Design review of an antibody Fv against a TfoX C-terminal domain

The target is a TfoX C-terminal domain-containing protein from Pseudomonadota, and the sequence used here may be a single domain of it. The site is a mostly helical surface with a short loop, and it mixes basic, acidic and hydrophobic side chains. All structures and binding effects described here are inferred by computation, and none has been measured.

Target sequence: MRNIGKVSRLWLREIEVYNLNDLKACGAIAAYHMIKSIHPNATLNLLWALEGAILDIDWREIPESRKHELSKQLIP

Starting Fv: VH: EVQLVESGGGLVQPGGSLKLSCAASGFIFSNIAMHWVRQASGKGLEWVGRIRLEFQNYATAYAASMRGRLTISRDDSKNTAFLQMNSLKSDDTAMYYCVILGPTYLHQWGQGTLVTVSS VL: DIVMTQSPLSLSVTPGEPASISCRSSQSLEDSDGDLLLEWYLQKPGQSPQPLIYLASLRASGVPDRFSGSGSGTDFTLKIIRVEAEDAGTYYCMQRLNRIATFGQGTRLEIK

Folding the sequences together gives this model.
């Protein structure tokens, strides 16, 4: 998966996300929340990496408008 | 802390059925796949099957030797996983464990529940 | 299902000496990200199994550095540099490729 290092792949496997299809089915927001519940040290950089992997782009190229939209979805 | 407690084991005749339960606490149960592993006395570990999460439609998989005789289910509202076993045979006699097989620190085994299949 | 074969099935080791356990899989355990989905577990007498190694070579939390894992493709090795009395038990390799798990048959380690 693009943007996803070894540590993040281990964290994704803990929530049953083994590949890109699993990540697309879960969604970046849900995956981030699930990982955060196990690994409180996870940062928003993880959320950007997950979204970038789903969109098949470098996470640094995610439009700021999209990052803002995702951030709004994090607020309960 | 994280706990897994199996129940429902016992003595059953060949051809019979049992439903095992796994009560979970200390973590967000709905975020974690649940596995069943068994161990016959003096024998090795045998993976039995697992159930995935809601976003995977609770997809299940079973060991080839067990396929067709088992149903794994879960009730996320009750933090409980289940193993329904049918058409039991004497070589199904074993300690049955529910297990979290996390690849990092979220790894947990229950104490096990004994299933004895004997006439 | 992927078949996991361990060797030896039993060994007896003098404290302070090395031990080596082999695990072979019926197919490659490498996933599309290049990760080797092979784990090692120790079951001490009267206890449930505890993790030792993830991803063929990463020690689990709290595992002493005298334990090391290595391998590639289908051939994997667990090494204990200097065996201690507390290392007695049965060692299992396990694969989890394709979200299905399979254990090896186990290697019983006895301390002389």
């Amino acid at each position: 998966m693009r943007n996803i290092g070894k540590v993040s792949r281990l964290w994704l496997r803990e929530i049953e996300v083994y590949n890109l299809n699993d990540l697309k089915a879960c969604g970046a927001i849900a995956a981030y929340h699930m990982i955060k519940s196990i690994h409180p040290n996870a940062t928003l950089n993880l959320l950007w990496a997950l979204e970038g992997a789903i969109l098949d782009i470098d996470w640094r190229e995610i439009p700021e408008s999209r990052k803002h939209e995702l951030s709004k979805q994090l607020i309960p | 802390e994280v706990q897994l407690v199996e129940s429902g084991g016992g003595l059953v005749q060949p051809g019979g059925s049992l439903k095992l339960s796994c009560a979970a606490s200390g973590f967000i149960f709905s975020n974690i796949a649940m596995h069943w592993v068994r161990q016959a006395s003096g024998k090795g570990l045998e993976w039995v099957g697992r159930i995935r999460l809601e976003f995977q439609n609770y997809a299940t998989a079973y060991a080839a030797s067990m396929r067709g005789r088992l149903t794994i289910s879960r009730d996320d509202s009750k933090n409980t996983a289940f193993l329904q076993m049918n058409s039991l045979k004497s070589d199904d006699t074993a300690m049955y464990y529910c297990v979290i097989l996390g690849p990092t620190y979220l790894h947990q085994w229950g104490q096990g529940t004994l299933v004895t299949v004997s006439s | 299902d992927i078949v996991m074969t361990q060797s030896p099935l039993s060994l007896s080791v003098t404290p302070g000496e090395p031990a080596s356990i082999s695990c072979r899989s019926s197919q490659s355990l490498e996933d599309s990200d290049g990760d080797l989905l092979l784990e090692w577990y120790l079951q001490k007498p009267g206890q449930s199994p505890q993790p030792l190694i993830y991803l063929a070579s990463l020690r689990a939390s709290g595992v002493p550095d005298r334990f090391s894992g290595s391998g590639s493709g289908t051939d994997f090795t667990l090494k204990i540099i200097r065996v201690e009395a507390e290392d007695a038990g049965t060692y299992y390799c396990m694969q989890r490729l394709n979200r299905i798990a399979t254990f090896g048959q186990g290697t019983r380690l006895e301390i002389k």

Residues are numbered sequentially along each chain, not by an antibody numbering scheme. In the starting model, heavy-chain CDR-H2 sits against the target loop at Glu16, where heavy-chain Arg52 forms salt bridges with target Glu16 and Asp22. CDR-H3 lies by target Leu10, Glu14, Ile38 and His39, while the aspartates of light-chain CDR-L1 face target Arg9 and Arg13. Each step makes a substitution in the best design so far and is compared with that design.

The first step is heavy-chain p.Leu53Lys, in CDR-H2, and the result is expected to be a much weaker binder. Leucine rests against target Glu16, whereas the lysine variant cannot be placed on the target with any confidence. A positive charge beside a glutamate looks attractive, but this position may need a compact nonpolar side chain, especially with heavy-chain Arg52 already pairing with that acid. Leucine stays.

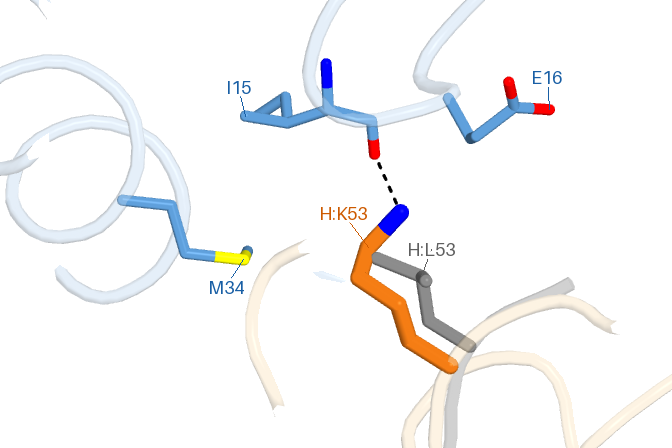
Heavy-chain p.Leu53Lys near target Ile15, Glu16 and Met34, with the old side chain in gray, the new one in orange and target residues in blue. The close-ups each come from a single predicted structure, whose polar contacts are dashed; a bond that most other predictions lack is treated as absent in the text.

Heavy-chain p.Tyr105His, in CDR-H3, leaves the score about level. Tyrosine lies against target His39. Histidine keeps that contact, reaches target Ile38 and hydrogen-bonds through its backbone to target Glu14. The smaller ring seems an adequate replacement in this setting, but it brings no advantage and is not adopted.

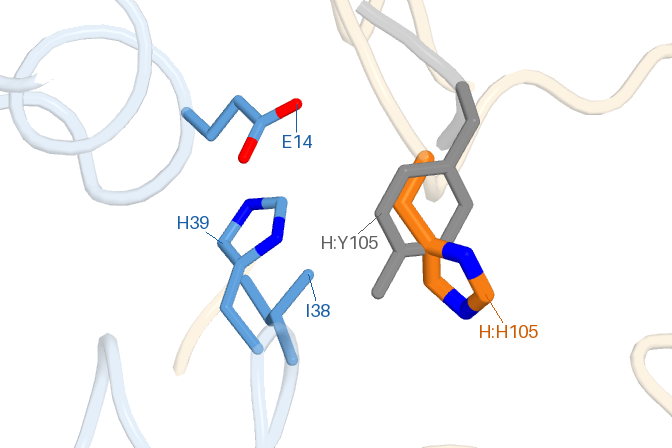
Heavy-chain p.Tyr105His with target Glu14, Ile38 and His39.

With heavy-chain p.Ile32Leu, in CDR-H1, the design is superior by the score. Isoleucine only grazes target Glu14 and Ile38, and leucine grazes just Glu14. Elsewhere, light-chain Asp33 gains a salt bridge to target Arg13, while heavy-chain Leu106 leaves target Ile38 and light-chain Arg96 loses its hydrogen bond to target Tyr18. These contacts do not clearly explain the gain, though moving the side-chain branch away from the backbone may help the loop settle. Leu32 is carried forward.

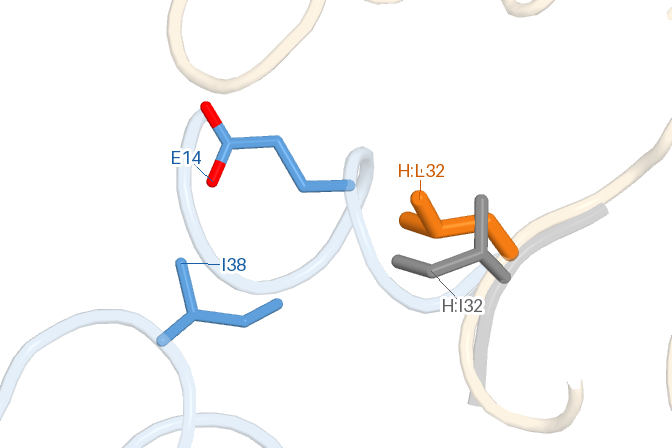
Heavy-chain p.Ile32Leu with target Glu14 and Ile38.

At the same position, heavy-chain p.Leu32Phe gives a design expected to be a weaker binder. The ring packs against target Ile38, where leucine has only its faint contact with target Glu14, and the salt bridge from light-chain Asp33 to target Arg13 disappears. Together with the previous step, this suggests that shape matters more here than direct contact, and that a ring is too bulky. Leucine is kept.

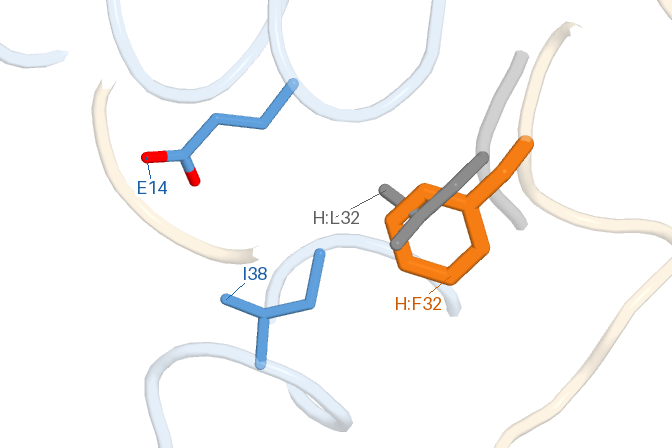
Heavy-chain p.Leu32Phe with target Glu14 and Ile38.

Heavy-chain p.Phe55Ile, in CDR-H2, is far inferior by the score. Phenylalanine spreads across target Glu16, Val17, Ala25 and Cys26. Isoleucine retains only Cys26 from that patch and touches target Met34 instead. In the light chain, Leu55 gains contact with target Lys6, but Asp33 loses its salt bridge to target Arg13 and Asp35 stops packing against it. Hydrophobicity alone appears insufficient, and the patch probably needs a broad, flat ring. Phenylalanine remains.

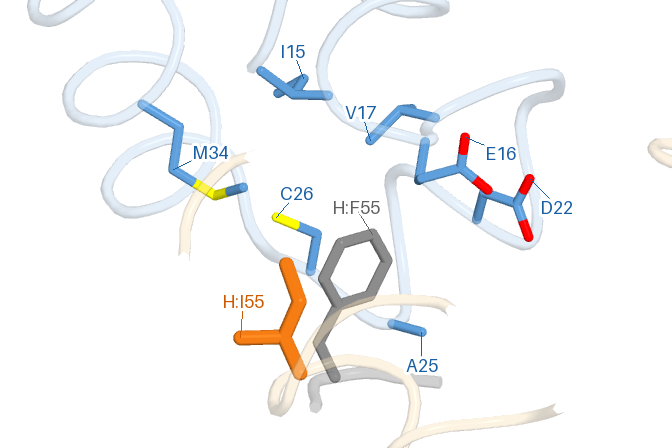
Heavy-chain p.Phe55Ile with target Glu16, Val17, Ala25, Cys26 and Met34.

The next step, heavy-chain p.Gln56Glu, is expected to make a much weaker binder and is dropped. Glutamine hydrogen-bonds to the backbone of target Glu16, but with glutamate the model finds no reliable binding arrangement. The side chains are almost the same size, so chemistry is the likely cause. Glutamate lacks the amide's hydrogen-bond donor and brings a negative charge near target Glu16 and Asp22.

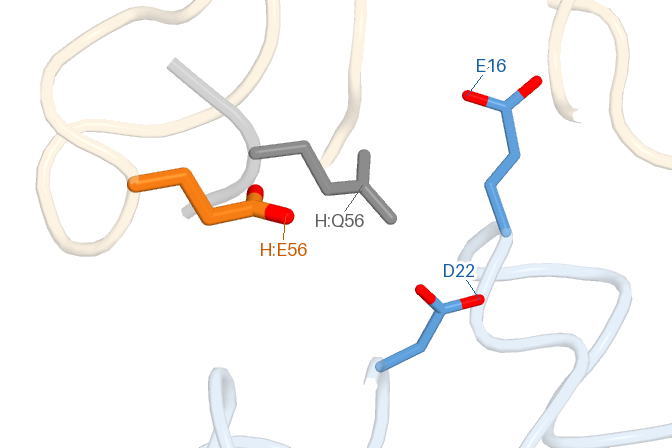
Heavy-chain p.Gln56Glu with target Glu16 and Asp22.

Heavy-chain p.Thr104Lys, in CDR-H3, yields a design inferior by the score. Threonine packs against target Leu10 and hydrogen-bonds to target Glu14, while lysine merely brushes them. Neighboring heavy-chain Tyr105 also shifts from target Ile38 to Trp11. A short hydroxyl-bearing side chain seems to meet this glutamate better than a long, flexible cation, so threonine stays.

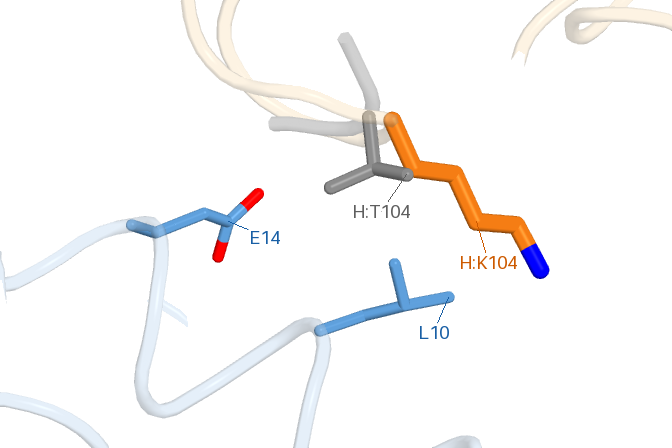
Heavy-chain p.Thr104Lys with target Leu10 and Glu14.

In CDR-L2, light-chain p.Leu58Phe is expected to produce a weaker binder. Leucine hardly reaches target Lys6, and phenylalanine packs against it. The added contact does not account for the decline, although covering an exposed, mobile lysine may offer little in return. The substitution is set aside.

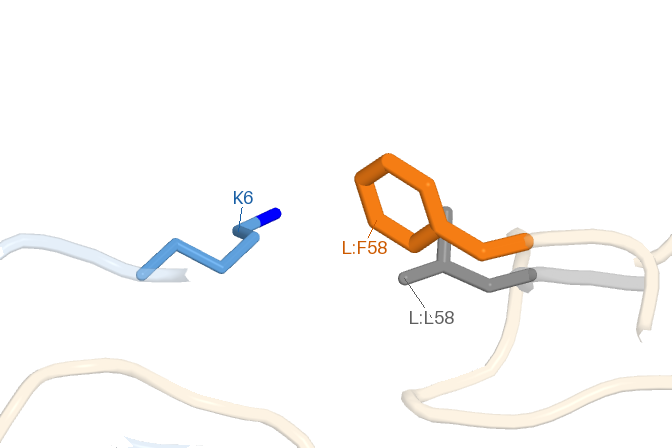
Light-chain p.Leu58Phe with target Lys6.

The score is essentially unchanged by light-chain p.Asp33Glu, in CDR-L1. Aspartate lies against target Arg9 and forms a salt bridge with target Arg13. Glutamate keeps the Arg9 contact but trades the salt bridge for a hydrogen bond to the backbone of target Met1. The longer acid appears to find an equivalent arrangement, and aspartate is retained.

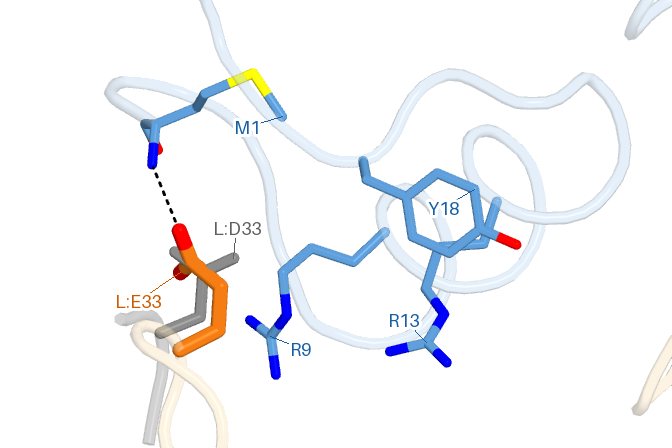
Light-chain p.Asp33Glu with target Met1, Arg9, Arg13 and Tyr18.

Heavy-chain p.Asn31Tyr, in CDR-H1, is expected to give a stronger binder. Asparagine contacts target Met34 and hydrogen-bonds to target Ser37, whereas tyrosine keeps only the Met34 contact. Aromatic rings pack well against methionine, and a better nonpolar fit may outweigh the lost hydrogen bond. Tyr31 joins Leu32 in the best design so far.

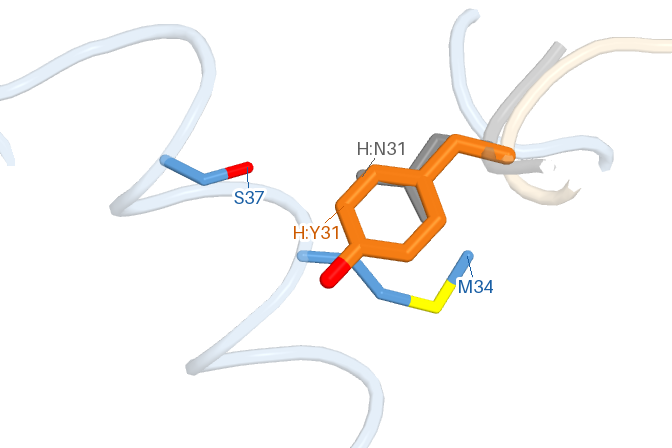
Heavy-chain p.Asn31Tyr with target Met34 and Ser37.

Light-chain p.Asp33Tyr makes no appreciable difference to the score and is not taken up. Like glutamate before it, tyrosine stays against target Arg9, gives up the salt bridge to target Arg13 and hydrogen-bonds to the backbone of target Met1. A negative charge thus seems dispensable here, perhaps because light-chain Asp31 and Asp35 also face the target's arginines.

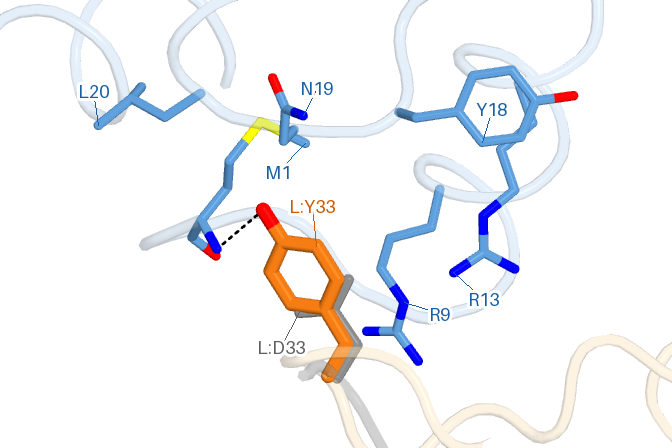
Light-chain p.Asp33Tyr with target Met1, Arg9, Arg13 and Tyr18.

Heavy-chain p.Tyr105His is tried again, now alongside Tyr31 and Leu32, and this time it is inferior by the score. In this background, tyrosine packs against target Glu14 and Ile38 and hydrogen-bonds to Glu14 through its backbone. Histidine holds no consistent contact, although heavy-chain Pro103 and Thr104 gain packing against target Glu14 and Leu10, respectively. Tyrosine now seems better seated than at the start, leaving more to lose, and it is kept. A substitution that is neutral in one background need not be neutral in another.

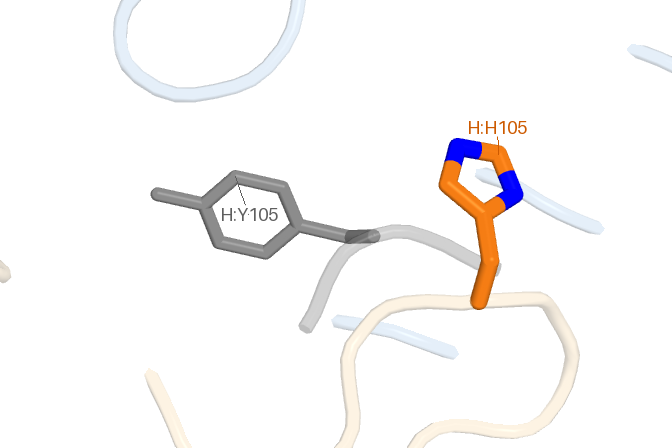
Heavy-chain p.Tyr105His, with the old binder laid onto the new pose and no target residue close enough to be drawn.

A weaker binder is expected from heavy-chain p.Phe55Arg. Phenylalanine here covers target Val17, Asp22, Ala25 and Cys26, while arginine keeps only Cys26 and hydrogen-bonds to the backbone of target Ile15. CDR-H3 gains some packing, but heavy-chain Arg52 loses its salt bridge to target Asp22, and heavy-chain Gln56 and Tyr105 lose their hydrogen bonds to target Glu16 and Glu14, respectively. As with isoleucine, removing the ring appears to unsettle the wider interface. Phenylalanine is retained.

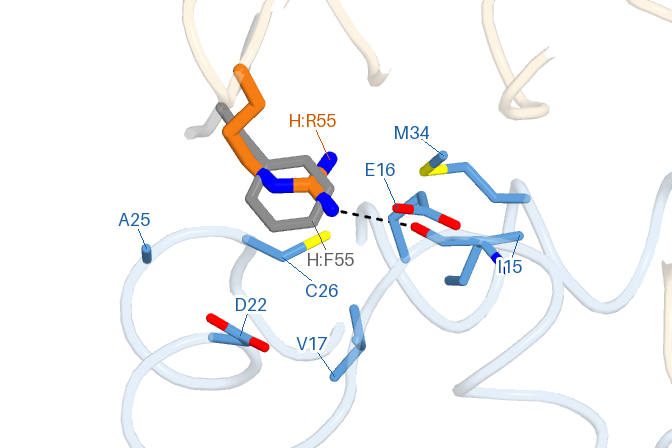
Heavy-chain p.Phe55Arg with target Ile15, Val17, Asp22, Ala25 and Cys26.

Light-chain p.Leu55Trp, in CDR-L2, scores on a par with the best design so far. Leucine contacts target Leu10, and tryptophan extends this to target Lys6 and Arg9. Light-chain Asp33 and Asp35 both lose their salt bridges to target Arg13, while light-chain Asp33 reaches the backbone of target Met1 and light-chain Leu37 meets Arg13. The gains and losses plausibly cancel, and leucine stays.

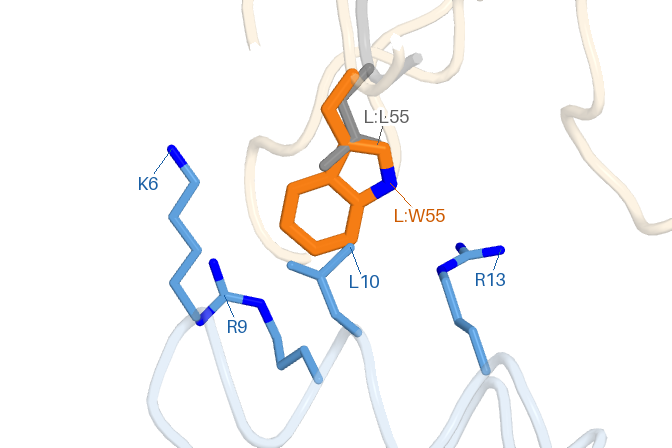
Light-chain p.Leu55Trp with target Lys6, Arg9, Leu10 and Arg13.

Heavy-chain p.Gln56Asn proves superior by the score. Asparagine preserves the hydrogen bond to the backbone of target Glu16, and heavy-chain Arg52 now also packs against that residue. The shorter amide may draw CDR-H2 closer while having less flexibility to lose. This fits the earlier glutamate result, since the position appears to favor a neutral hydrogen-bond donor. Asn56 is carried forward.

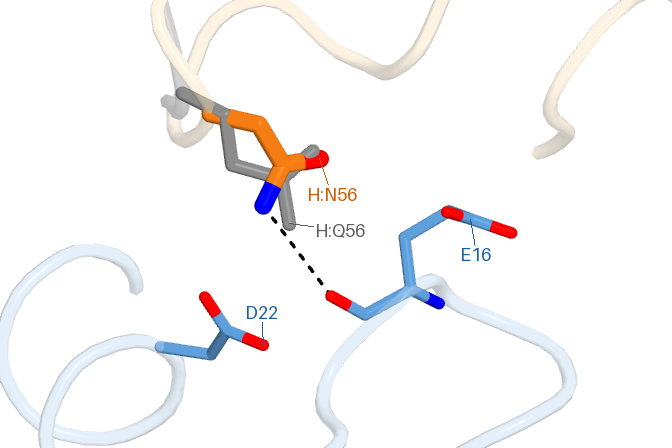
Heavy-chain p.Gln56Asn with target Glu16 and Asp22.

In CDR-L3, light-chain p.Arg99Glu is expected to bind about equally well. Arginine lies against target Tyr18, while glutamate makes no lasting contact. Light-chain Asp31 and Asp33 lose their salt bridges to the target's arginines. Meanwhile heavy-chain Arg52 reaches target Tyr18, and heavy-chain Thr104 packs against target Leu10 and hydrogen-bonds to target His39. The heavy chain may be compensating, and the substitution is not kept.

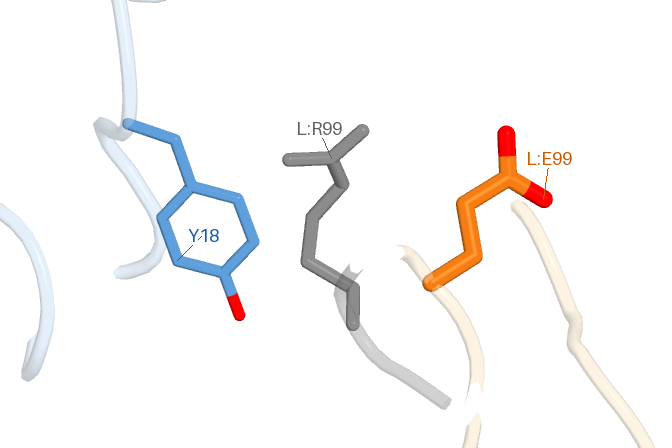
Light-chain p.Arg99Glu with target Tyr18.

Light-chain p.Arg99Leu leaves the score much as it was. Leucine packs against target Tyr18 just as arginine does. With positive, negative and nonpolar side chains all faring alike, this position seems to contribute little, and arginine remains.

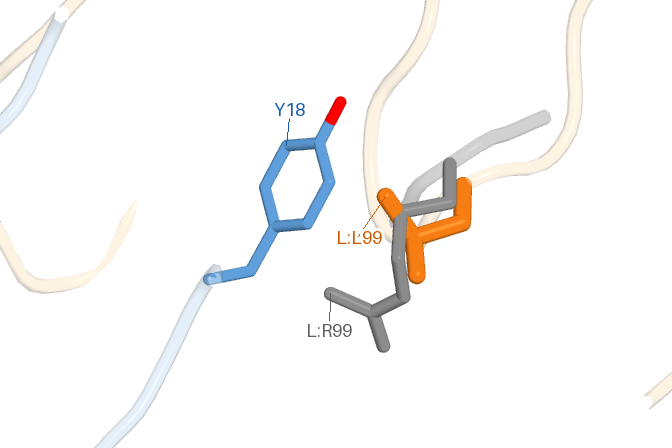
Light-chain p.Arg99Leu with target Tyr18.

The best design overall carries heavy-chain p.Asn31Tyr, p.Ile32Leu and p.Gln56Asn, with the light chain unchanged. It is far superior to the starting design by the score, and its interface is predicted with confidence.

Final Fv: VH: EVQLVESGGGLVQPGGSLKLSCAASGFIFSYLAMHWVRQASGKGLEWVGRIRLEFNNYATAYAASMRGRLTISRDDSKNTAFLQMNSLKSDDTAMYYCVILGPTYLHQWGQGTLVTVSS VL: DIVMTQSPLSLSVTPGEPASISCRSSQSLEDSDGDLLLEWYLQKPGQSPQPLIYLASLRASGVPDRFSGSGSGTDFTLKIIRVEAEDAGTYYCMQRLNRIATFGQGTRLEIK

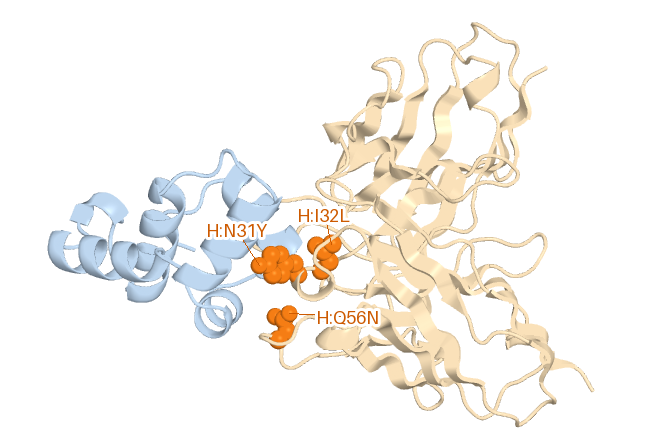
The whole final complex, with the target in pale blue, the binder in pale orange and the side chains that differ from the start as orange spheres.

The predictions favor a binder anchored by heavy-chain CDR-H2 around target Glu16. They call for leucine at position 53, an aromatic ring at 55 over target Val17, Ala25 and Cys26, and a short neutral amide at 56. Heavy-chain Arg52 pairs with target Glu16 and Asp22, though it is never substituted here. Elsewhere in the heavy chain, they favor tyrosine at 31 against target Met34, leucine at 32, threonine at 104 for target Glu14, and tyrosine at 105 against target Glu14 and Ile38. Light-chain CDR-L1 presents acids to target Arg9 and Arg13, but light-chain positions 33, 55 and 99 tolerate the changes tried.

The predictions argue against lysine at heavy-chain 53 or 104, an acid at heavy-chain 56, loss of the ring at heavy-chain 55, and phenylalanine at heavy-chain 32 or light-chain 58. On this target, they reward a close fit of shape and hydrogen bonding more than added charge or extra contact.